Engineer: A histidine sits on one of the target's helices, between an acidic patch and a nonpolar strip. The target is a tetratricopeptide repeat protein from Streptomyces, possibly just one domain, and the design is a 64-residue minibinder.

Target: TLVSRNNLAGAYQATGDLNRAIPLYEATLARCEQTLGPTHANTLVTRDNLAGAYEAAGDLDRAVALYEATLARCEQTLGPTHPDTLVTRDNLAGAYEAAGDLDRAVALYEATLARCEQTLGPTHPDTLTSRTILAHVQAAAQISTAIADALTEANRQPPS

Starting binder: NRMGPDNPAWREFRRKRRLKRARRDYEELERLYNRYGPGNPKLKEMAEKAMDLALEVMAELEAE

Structure prediction before any mutation:
């Protein structure tokens, strides 16, 4: 079944066998899109799994592209506040983070937090987790800038 | 149908993926801390803060 195939690919991924996991996820995704449609829950889960496998393999361009296409479809079909759209936006932010595009990641995590606060409230566990993730990514984004500044400052002030 | 955003198995898979990302982020920050932290107290403090936040993310995800 499609669920069984997804679980098998997940098992390959868990043992680090990305050479088997990725093609199985890709085949499963194609079947899910044809039979269930692009925004069906099982199709979305399979896309998340495949993008995660691409991230693990270091293919961040494919991971980002997959989430961008999925988010566009979710926003169009389900709307910007639908739970699946919020999940996909959060996953895209994570993919940008992994790719080192921290400015885009922060922007998406900010949007996710704002919508979680609006729809779930400020004390909901998912809202609290979104807030902590944003704070972490903001702190990480500042480190890249600080390293660049430190290296530039060292070049301006060579040791005497 | 079989797998949805409210499905417990799907939420568990997403939680594990987010947890793996937070751990990878922590490890990368630790490398930056070790490489650039000596001789740069401001960077050391910033890396420690980001690492502490990554640990908090992991703790929150593990409590779910």
């Amino acid at each position: 079944t499609l669920v069984s195939r997804n679980n098998l690919a997940g098992a390959y991924q868990a043992t680090g066998d990305l050479n088997r996991a990725i093609p199985l996820y890709e085949a499963t995704l194609a079947r899910c899109e044809q039979t269930l449609g692009p925004t069906h829950a099982n199709t979305l889960v399979t896309r998340d799994n495949l993008a995660g496998a691409y991230e693990a393999a270091g293919d961040l361009d494919r991971a980002v592209a997959l989430y961008e296409a999925t988010l566009a479809r979710c926003e169009q079909t389900l709307g910007p506040t639908h739970p699946d759209t919020l999940v996909t936006r959060d996953n895209l932010a994570g993919a940008y983070e992994a790719a080192g595009d921290l400015d885009r990641a922060v922007a998406l995590y900010e949007a996710t937090l704002a919508r979680c606060e609006q729809t779930l409230g400020p004390t909901h566990p998912d809202t609290l987790t979104s807030r902590t993730i944003l704070a972490h990514v903001q702190a990480a984004a500042q480190i890249s800038t600080a390293i660049a500044d430190a290296l530039t400052e060292a070049n301006r002030q060579p040791p005497s | 149908n079989r797998m949805g955003p409210d499905n417990p198995a799907w939420r568990e898979f997403r939680r594990k993926r987010r947890l793996k990302r937070a751990r990878r982020d922590y490890e990368e920050l630790e490398r930056l801390y070790n490489r650039y932290g000596p001789g740069n107290p401001k960077l050391k403090e910033m890396a420690e803060k980001a690492m502490d936040l990554a640990l908090e993310v992991m703790a929150e995800l593990e409590a779910e």

Analyst: That histidine is the target's His136, and both binder helices reach it. All structures and outcomes here are computed predictions, not measurements.

Engineer: Take the binder substitutions D25I/L43A. Asp25 hydrogen-bonds to the target's His136 near Glu97, and Leu43 rests against the target's Ile147. What happens?

Analyst: Predicted affinity decreases sharply. The variant has no reliable placement, so its contacts are unknown and neither substitution can be singled out.

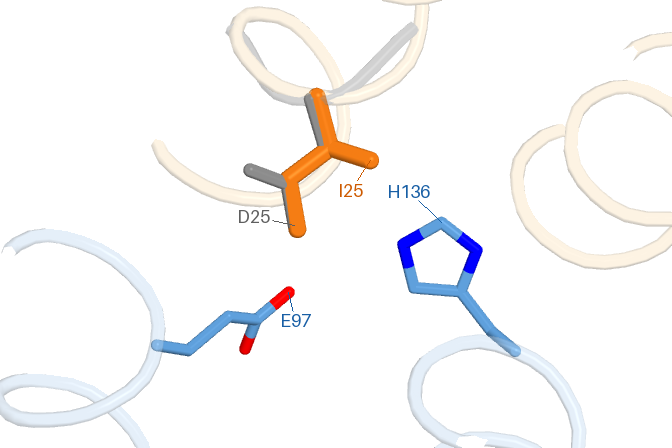
D25I is overlaid on the earlier pose near Glu97 and His136, with the old side chain gray, the new one orange and target residues blue. Dashes in these pictures mark polar contacts in a single prediction; some don't hold up in repeat predictions, and the text doesn't count them.

Engineer: And R14Y/L29F? Arg14 lies against the target's Val87 and forms a salt bridge with Asp90, while Leu29 grazes its His136 and Ile143.

Analyst: This is predicted to bind much worse. Phe29 reaches the target's Ile143, but Tyr14 finds no stable partner, and binder Ala50 loses the target's His136 and Ala139. Losing the charge pair may contribute, as may the added bulk.

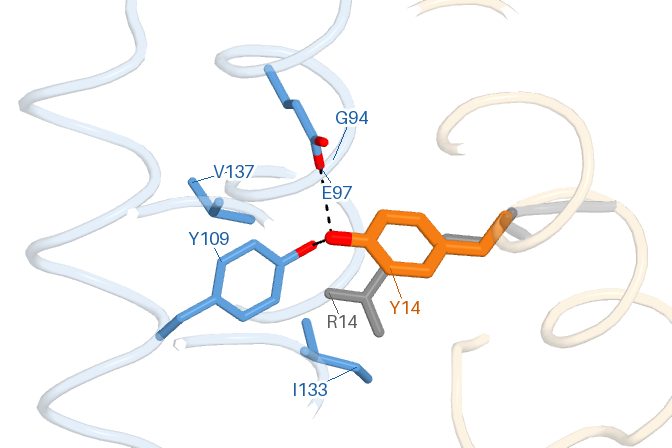
R14Y is overlaid in the new pose near the target's Gly94, Glu97 and Ile133.

Engineer: What about F13M? Phe13, on the first helix, touches the target's Asn49.

Analyst: The predicted effect is positive, and F13M becomes the running best. Met13 keeps that contact. Binder Asp25 settles against the target's His136, while binder Arg17 loses its hydrogen bond to Asn91. A flexible side chain may suit this polar surface better than a rigid ring, though the contacts offer little explanation.

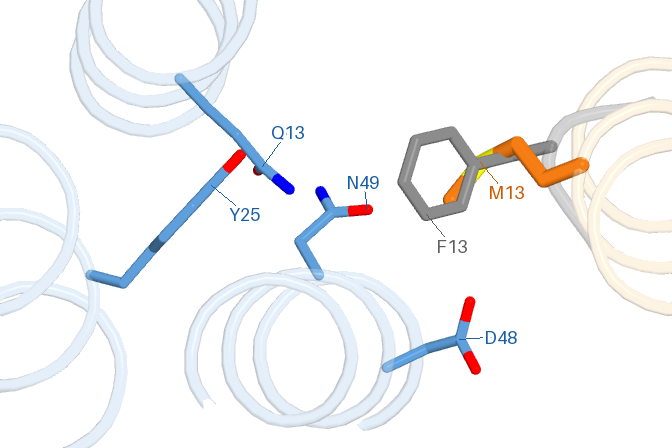
F13M is shown with the target's Gln13, Tyr25, Asp48 and Asn49.

Engineer: How does R2W/M3F compare? In the N-terminal loop, Arg2 skims the target's Ala41 and Asn42, and Met3 lies against its Ala41 and Val45.

Analyst: It is predicted to be neutral, so the running best stands. Trp2 meets the target's Val3, and Phe3 its Asn6 and Val45. Binder Arg17 loses a salt bridge to the target's Asp48, possibly offsetting the new packing.

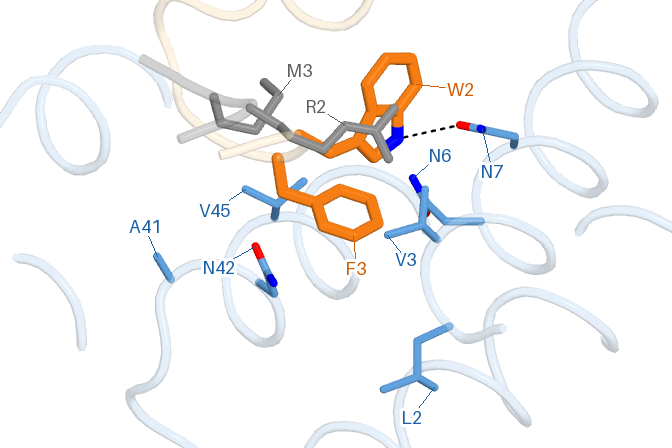
R2W/M3F is shown with the target's Val3, Asn6 and Val45.

Engineer: What of G4Y/D25L? Gly4 brushes the target's Asp84. Asp25 bonds to the target's His136 but sits near the like charge of Glu97.

Analyst: Predicted affinity is about unchanged, and neither is kept. Tyr4 leans on the target's Asp84, and Leu25 on its Glu97, His136 and Ala140, while some first-helix contacts disappear. Relief from repulsion may balance the lost hydrogen bond. Position 25 can apparently accommodate a nonpolar residue in this pairing.

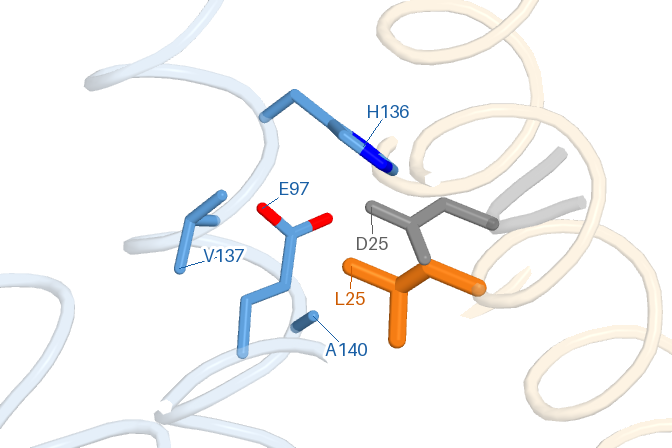
D25L is shown with the target's Glu97, His136 and Ala140.

Engineer: Consider R17Y/N40Y. Arg17 pairs with the target's Asp48 and hydrogen-bonds to Tyr67. Asn40, in the loop between the binder's helices, just reaches the target's Ala150.

Analyst: The predicted effect is neutral, leaving the running best in place. The binder sits differently, with Tyr17 against the target's Glu97 and Ala98, hydrogen-bonded to the Glu97 backbone. Tyr40 only skims the target's tail. The new arrangement may compensate for arginine's lost bonds.

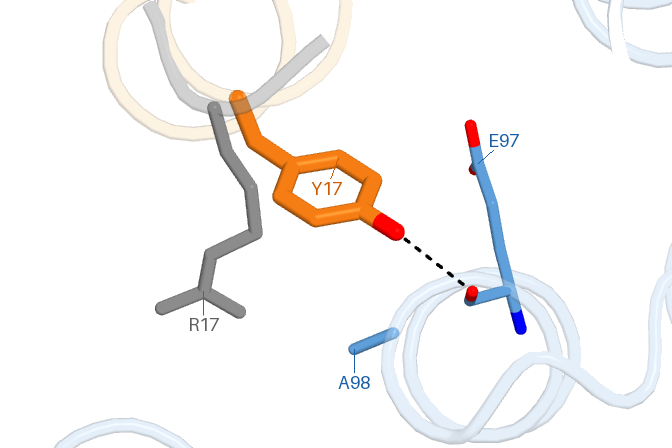
R17Y is overlaid in the new pose beside the target's Glu97 and Ala98.

Engineer: And R17H alone, replacing that same partner of the target's Asp48 and Tyr67?

Analyst: That is predicted to diminish binding, and is dropped. His17 touches only the target's Gly52, and binder Trp10 and Arg21 lose some packing. Short and mostly uncharged, histidine probably cannot reproduce arginine's bonds, and it finds no replacement bond as tyrosine does.

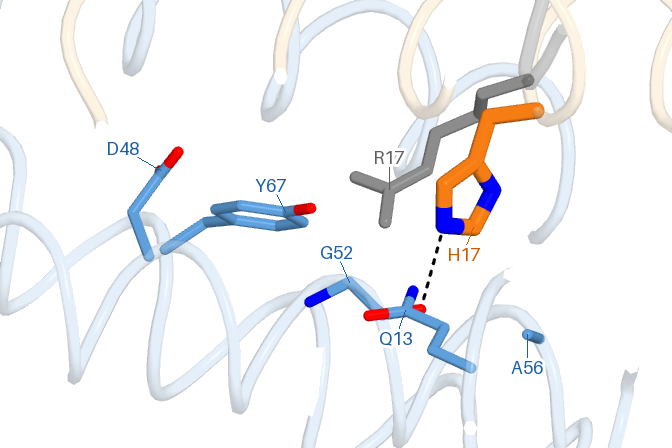
R17H is shown with the target's Asp48, Gly52 and Tyr67.

Engineer: What about L32Q/E60L? Leu32 contacts the target's Ile147. Glu60, on the second helix, lies against the target's Thr132 and hydrogen-bonds to it.

Analyst: The pair is predicted to boost binding, and joins F13M in the running best. Gln32 still touches the target's Ile147, while Leu60 covers its Leu128 as well as Thr132. Binder Trp10 loses the target's Val45, and Arg17 its bond to Tyr67. Nonpolar burial may outweigh an exposed hydrogen bond, but neither substitution can take the credit alone.

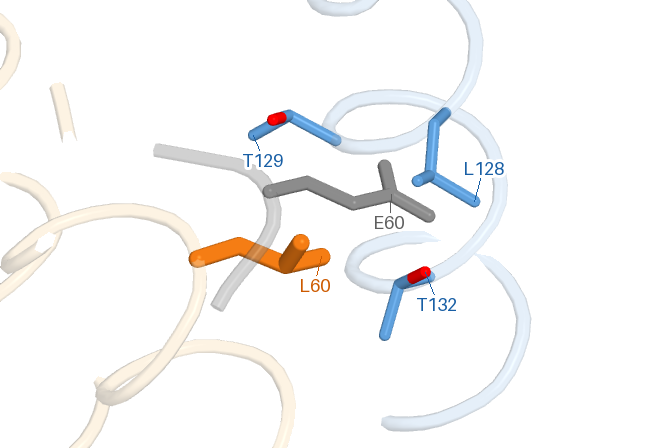
E60L is shown with the target's Leu128, Thr129 and Thr132.

Engineer: How does L53I fare? Leu53 nestles against the target's Ala135 and His136.

Analyst: It is predicted to be deleterious, so leucine stays. Ile53 has the same neighbours, and the contacts don't explain the loss. Isoleucine branches closer to the backbone, which may suit the helix or this surface less well.

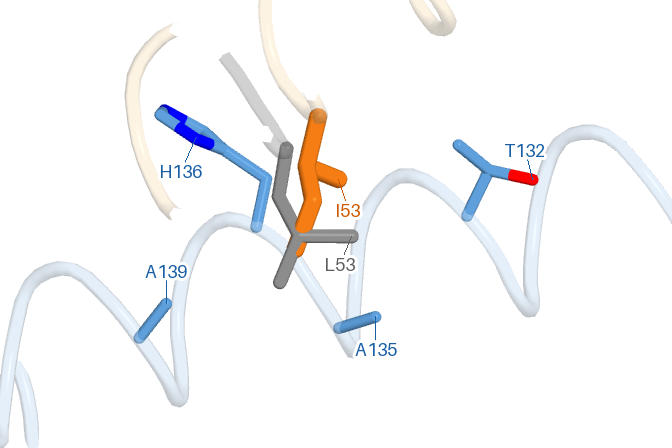
L53I is shown with the target's Thr132, Ala135, His136 and Ala139.

Engineer: And N1S/G4M? Asn1 grazes the target's Val3, and Gly4 has no consistent partner.

Analyst: The variant is predicted to bind about equally well and is not adopted. Ser1 hydrogen-bonds to the target's Asp84 and Met4 meets Pro83, but binder Arg2 loses its salt bridge to Asp84. The loop seems merely to exchange contacts.

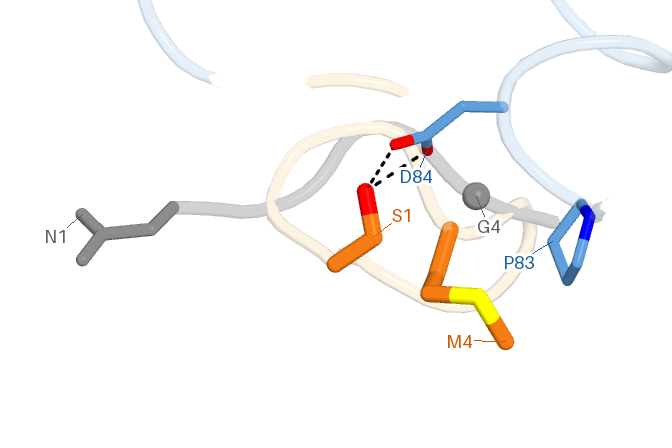
N1S/G4M is overlaid in the new pose beside the target's Pro83 and Asp84.

Engineer: Suppose it is N1S/R14I, with Asn1 again skimming the target's Val3 and Arg14 paired with its Asp90.

Analyst: Predicted affinity decreases. Neither new residue holds a contact, and binder Arg21, Asp25 and Ala54 also lose interactions. N1S is tolerated alongside G4M, so the missing salt bridge is the likelier cause, though it is not isolated.

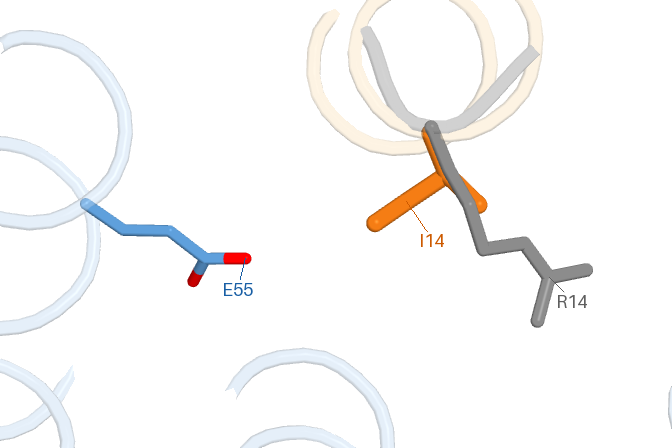
R14I is overlaid in the new pose with the target's Glu55.

Engineer: What does P5F/R14E do? Pro5 rests against the target's Val87, and Arg14 again starts at Asp90.

Analyst: The predicted effect is strongly negative. The binder shifts, Phe5 only brushes the target's Asp126, and Glu14 has no lasting partner. Glutamate would plausibly be repelled by the target's Asp90, although losing proline could also unsettle the loop.

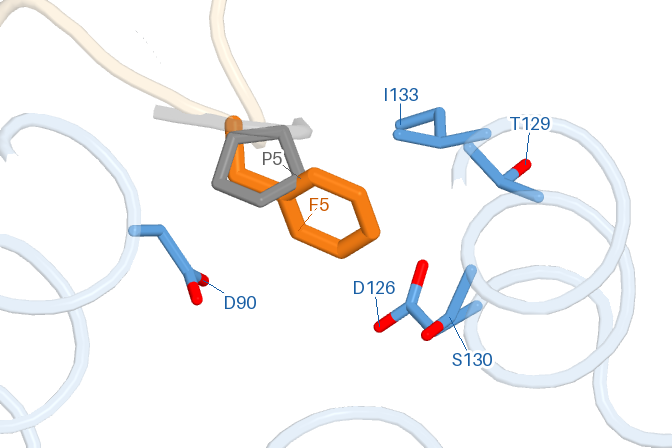
P5F is overlaid in the new pose near the target's Asp90, Asp126 and Thr129.

Engineer: Take R17H/R21E. Arg17 now makes only glancing contacts around the target's Asp48 and Glu55. Arg21 pairs with the target's Glu55, bonds to the Gly94 backbone and lies along Gly94 and Glu97.

Analyst: This is predicted to bind far worse. The binder adopts another pose, with His17 at the target's Ala98 and Glu21 disengaged. R17H alone is already unfavorable in the earlier design, and placing an acid among acids probably adds to the cost.

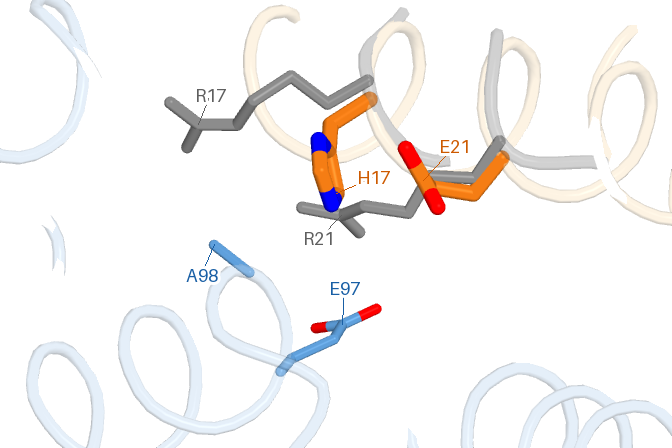
R17H/R21E is overlaid in the new pose near the target's Glu97 and Ala98.

Engineer: And M3D? Met3 covers the target's Val45.

Analyst: It is predicted to diminish binding. Asp3 leaves the valine and just grazes the target's Pro83, while binder Arg2 loses its pairing with Asp84. Since phenylalanine keeps the valine contact in a neutral trial, this position appears to prefer nonpolar side chains.

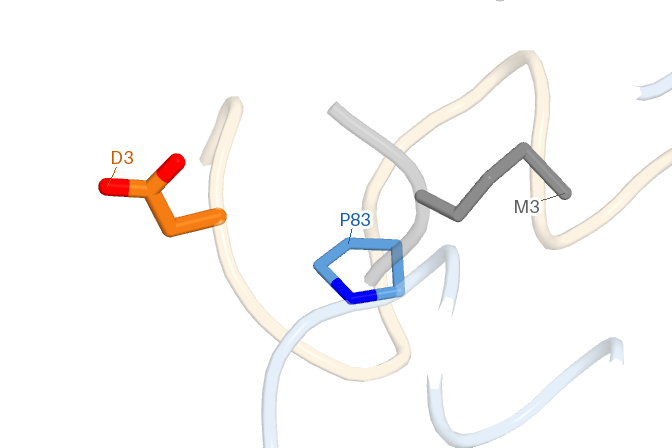
M3D is overlaid in the new pose beside the target's Pro83.

Engineer: What about R2F/A50R? Arg2 pairs with the target's Asp84. Ala50 touches the target's Ala139, and its backbone hydrogen-bonds to His136.

Analyst: Predicted affinity decreases steeply. Phe2 lodges around the target's Val3 and Val45, and Arg50 moves to its Ala140 and Ile143. Both Asp25 and position 50 lose their bonds to the target's His136. Arginine may be too large here, but the substitutions cannot be separated.

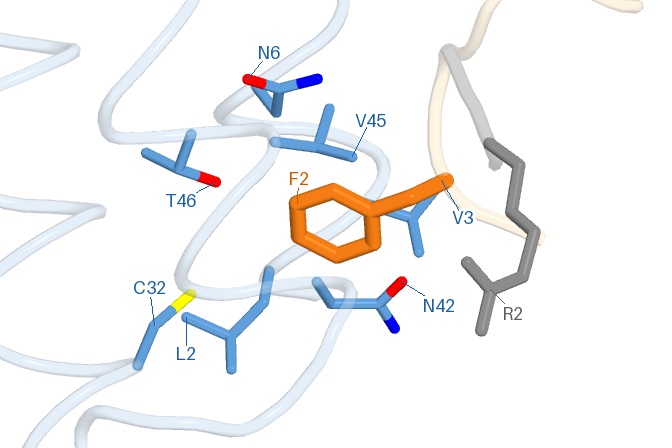
R2F is overlaid in the new pose among the target's Leu2, Val3, Asn42 and Val45.

Engineer: How about Y36F/L43F? Both residues touch the target's Ile147, and Leu43 also reaches Ala146.

Analyst: They are predicted to be highly deleterious together. Both phenylalanines still meet the target's Ile147, and Phe43 trades Ala146 for Ile143. The binder shifts, and its distant Arg11 loses a salt bridge to the target's Asp126. Extra bulk or the missing hydroxyl may disturb the fit.

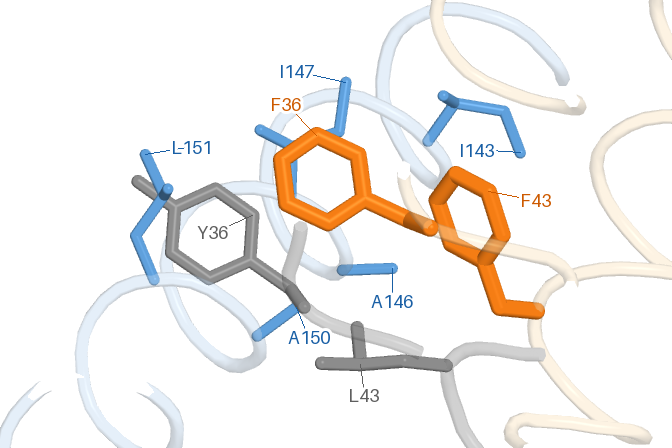
Y36F/L43F is shown with the target's Ile143, Ala146 and Ile147.

Engineer: And M46L/A54L? Met46 spans the target's Gln142, Ile143 and Ala146, while Ala54 touches its His136.

Analyst: The variant is predicted to bind much worse. Leu46 no longer reaches the target's Ala146. Leu54 stays against His136, but binder Asp25 loses its hydrogen bond to that histidine. Crowding there is plausible, as is a poorer fit at position 46.

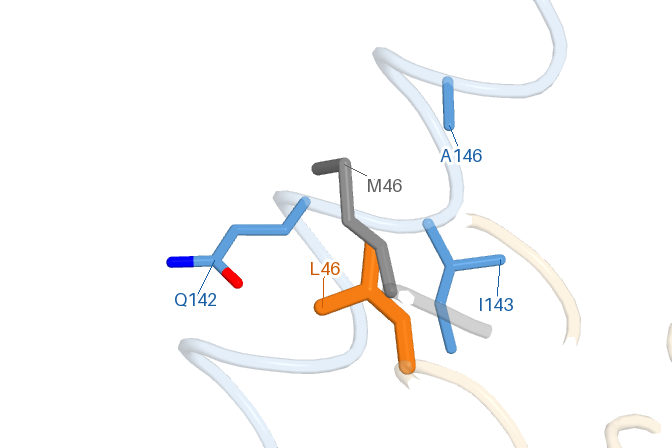
M46L is shown with the target's Gln142, Ile143 and Ala146.

Engineer: Which design is best overall?

Analyst: F13M/L32Q/E60L, which is predicted to bind far better than the start, with a confidently modelled interface.

Final binder: NRMGPDNPAWREMRRKRRLKRARRDYEELERQYNRYGPGNPKLKEMAEKAMDLALEVMALLEAE

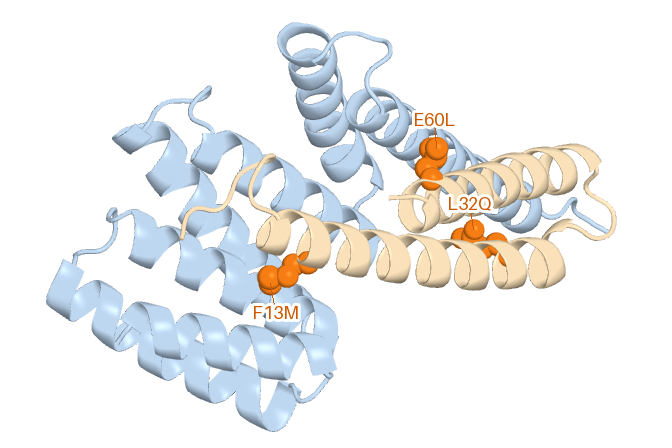
The final complex shows the target in pale blue, the binder in pale orange and the changed side chains as orange spheres.

Engineer: So what does this target want from a binder?

Analyst: The predictions favor positive charge along the first helix, with Arg11 facing the target's Asp126, Arg14 and Arg18 facing Asp90, and Arg21 facing Glu55. They also prefer arginine to histidine at 17 and methionine to phenylalanine at 13. In the N-terminal loop, they favor a nonpolar residue at 3 against the target's Val45, while Pro5 and Trp10 cover its Val87.

Around the target's His136, they favor leucine at 53 and, less certainly, small alanines at 50 and 54. Binder Tyr36, Leu43 and Met46 cover the strip from the target's Gln142 to Ile147, and Val57 and Leu60 cover the area around its Thr132. Leu60 is favored together with Gln32.

The predictions argue against acids at binder positions 3, 14 and 21, isoleucine at 53, and extra bulk at 43, 50 and 54, though much of that evidence comes from paired substitutions.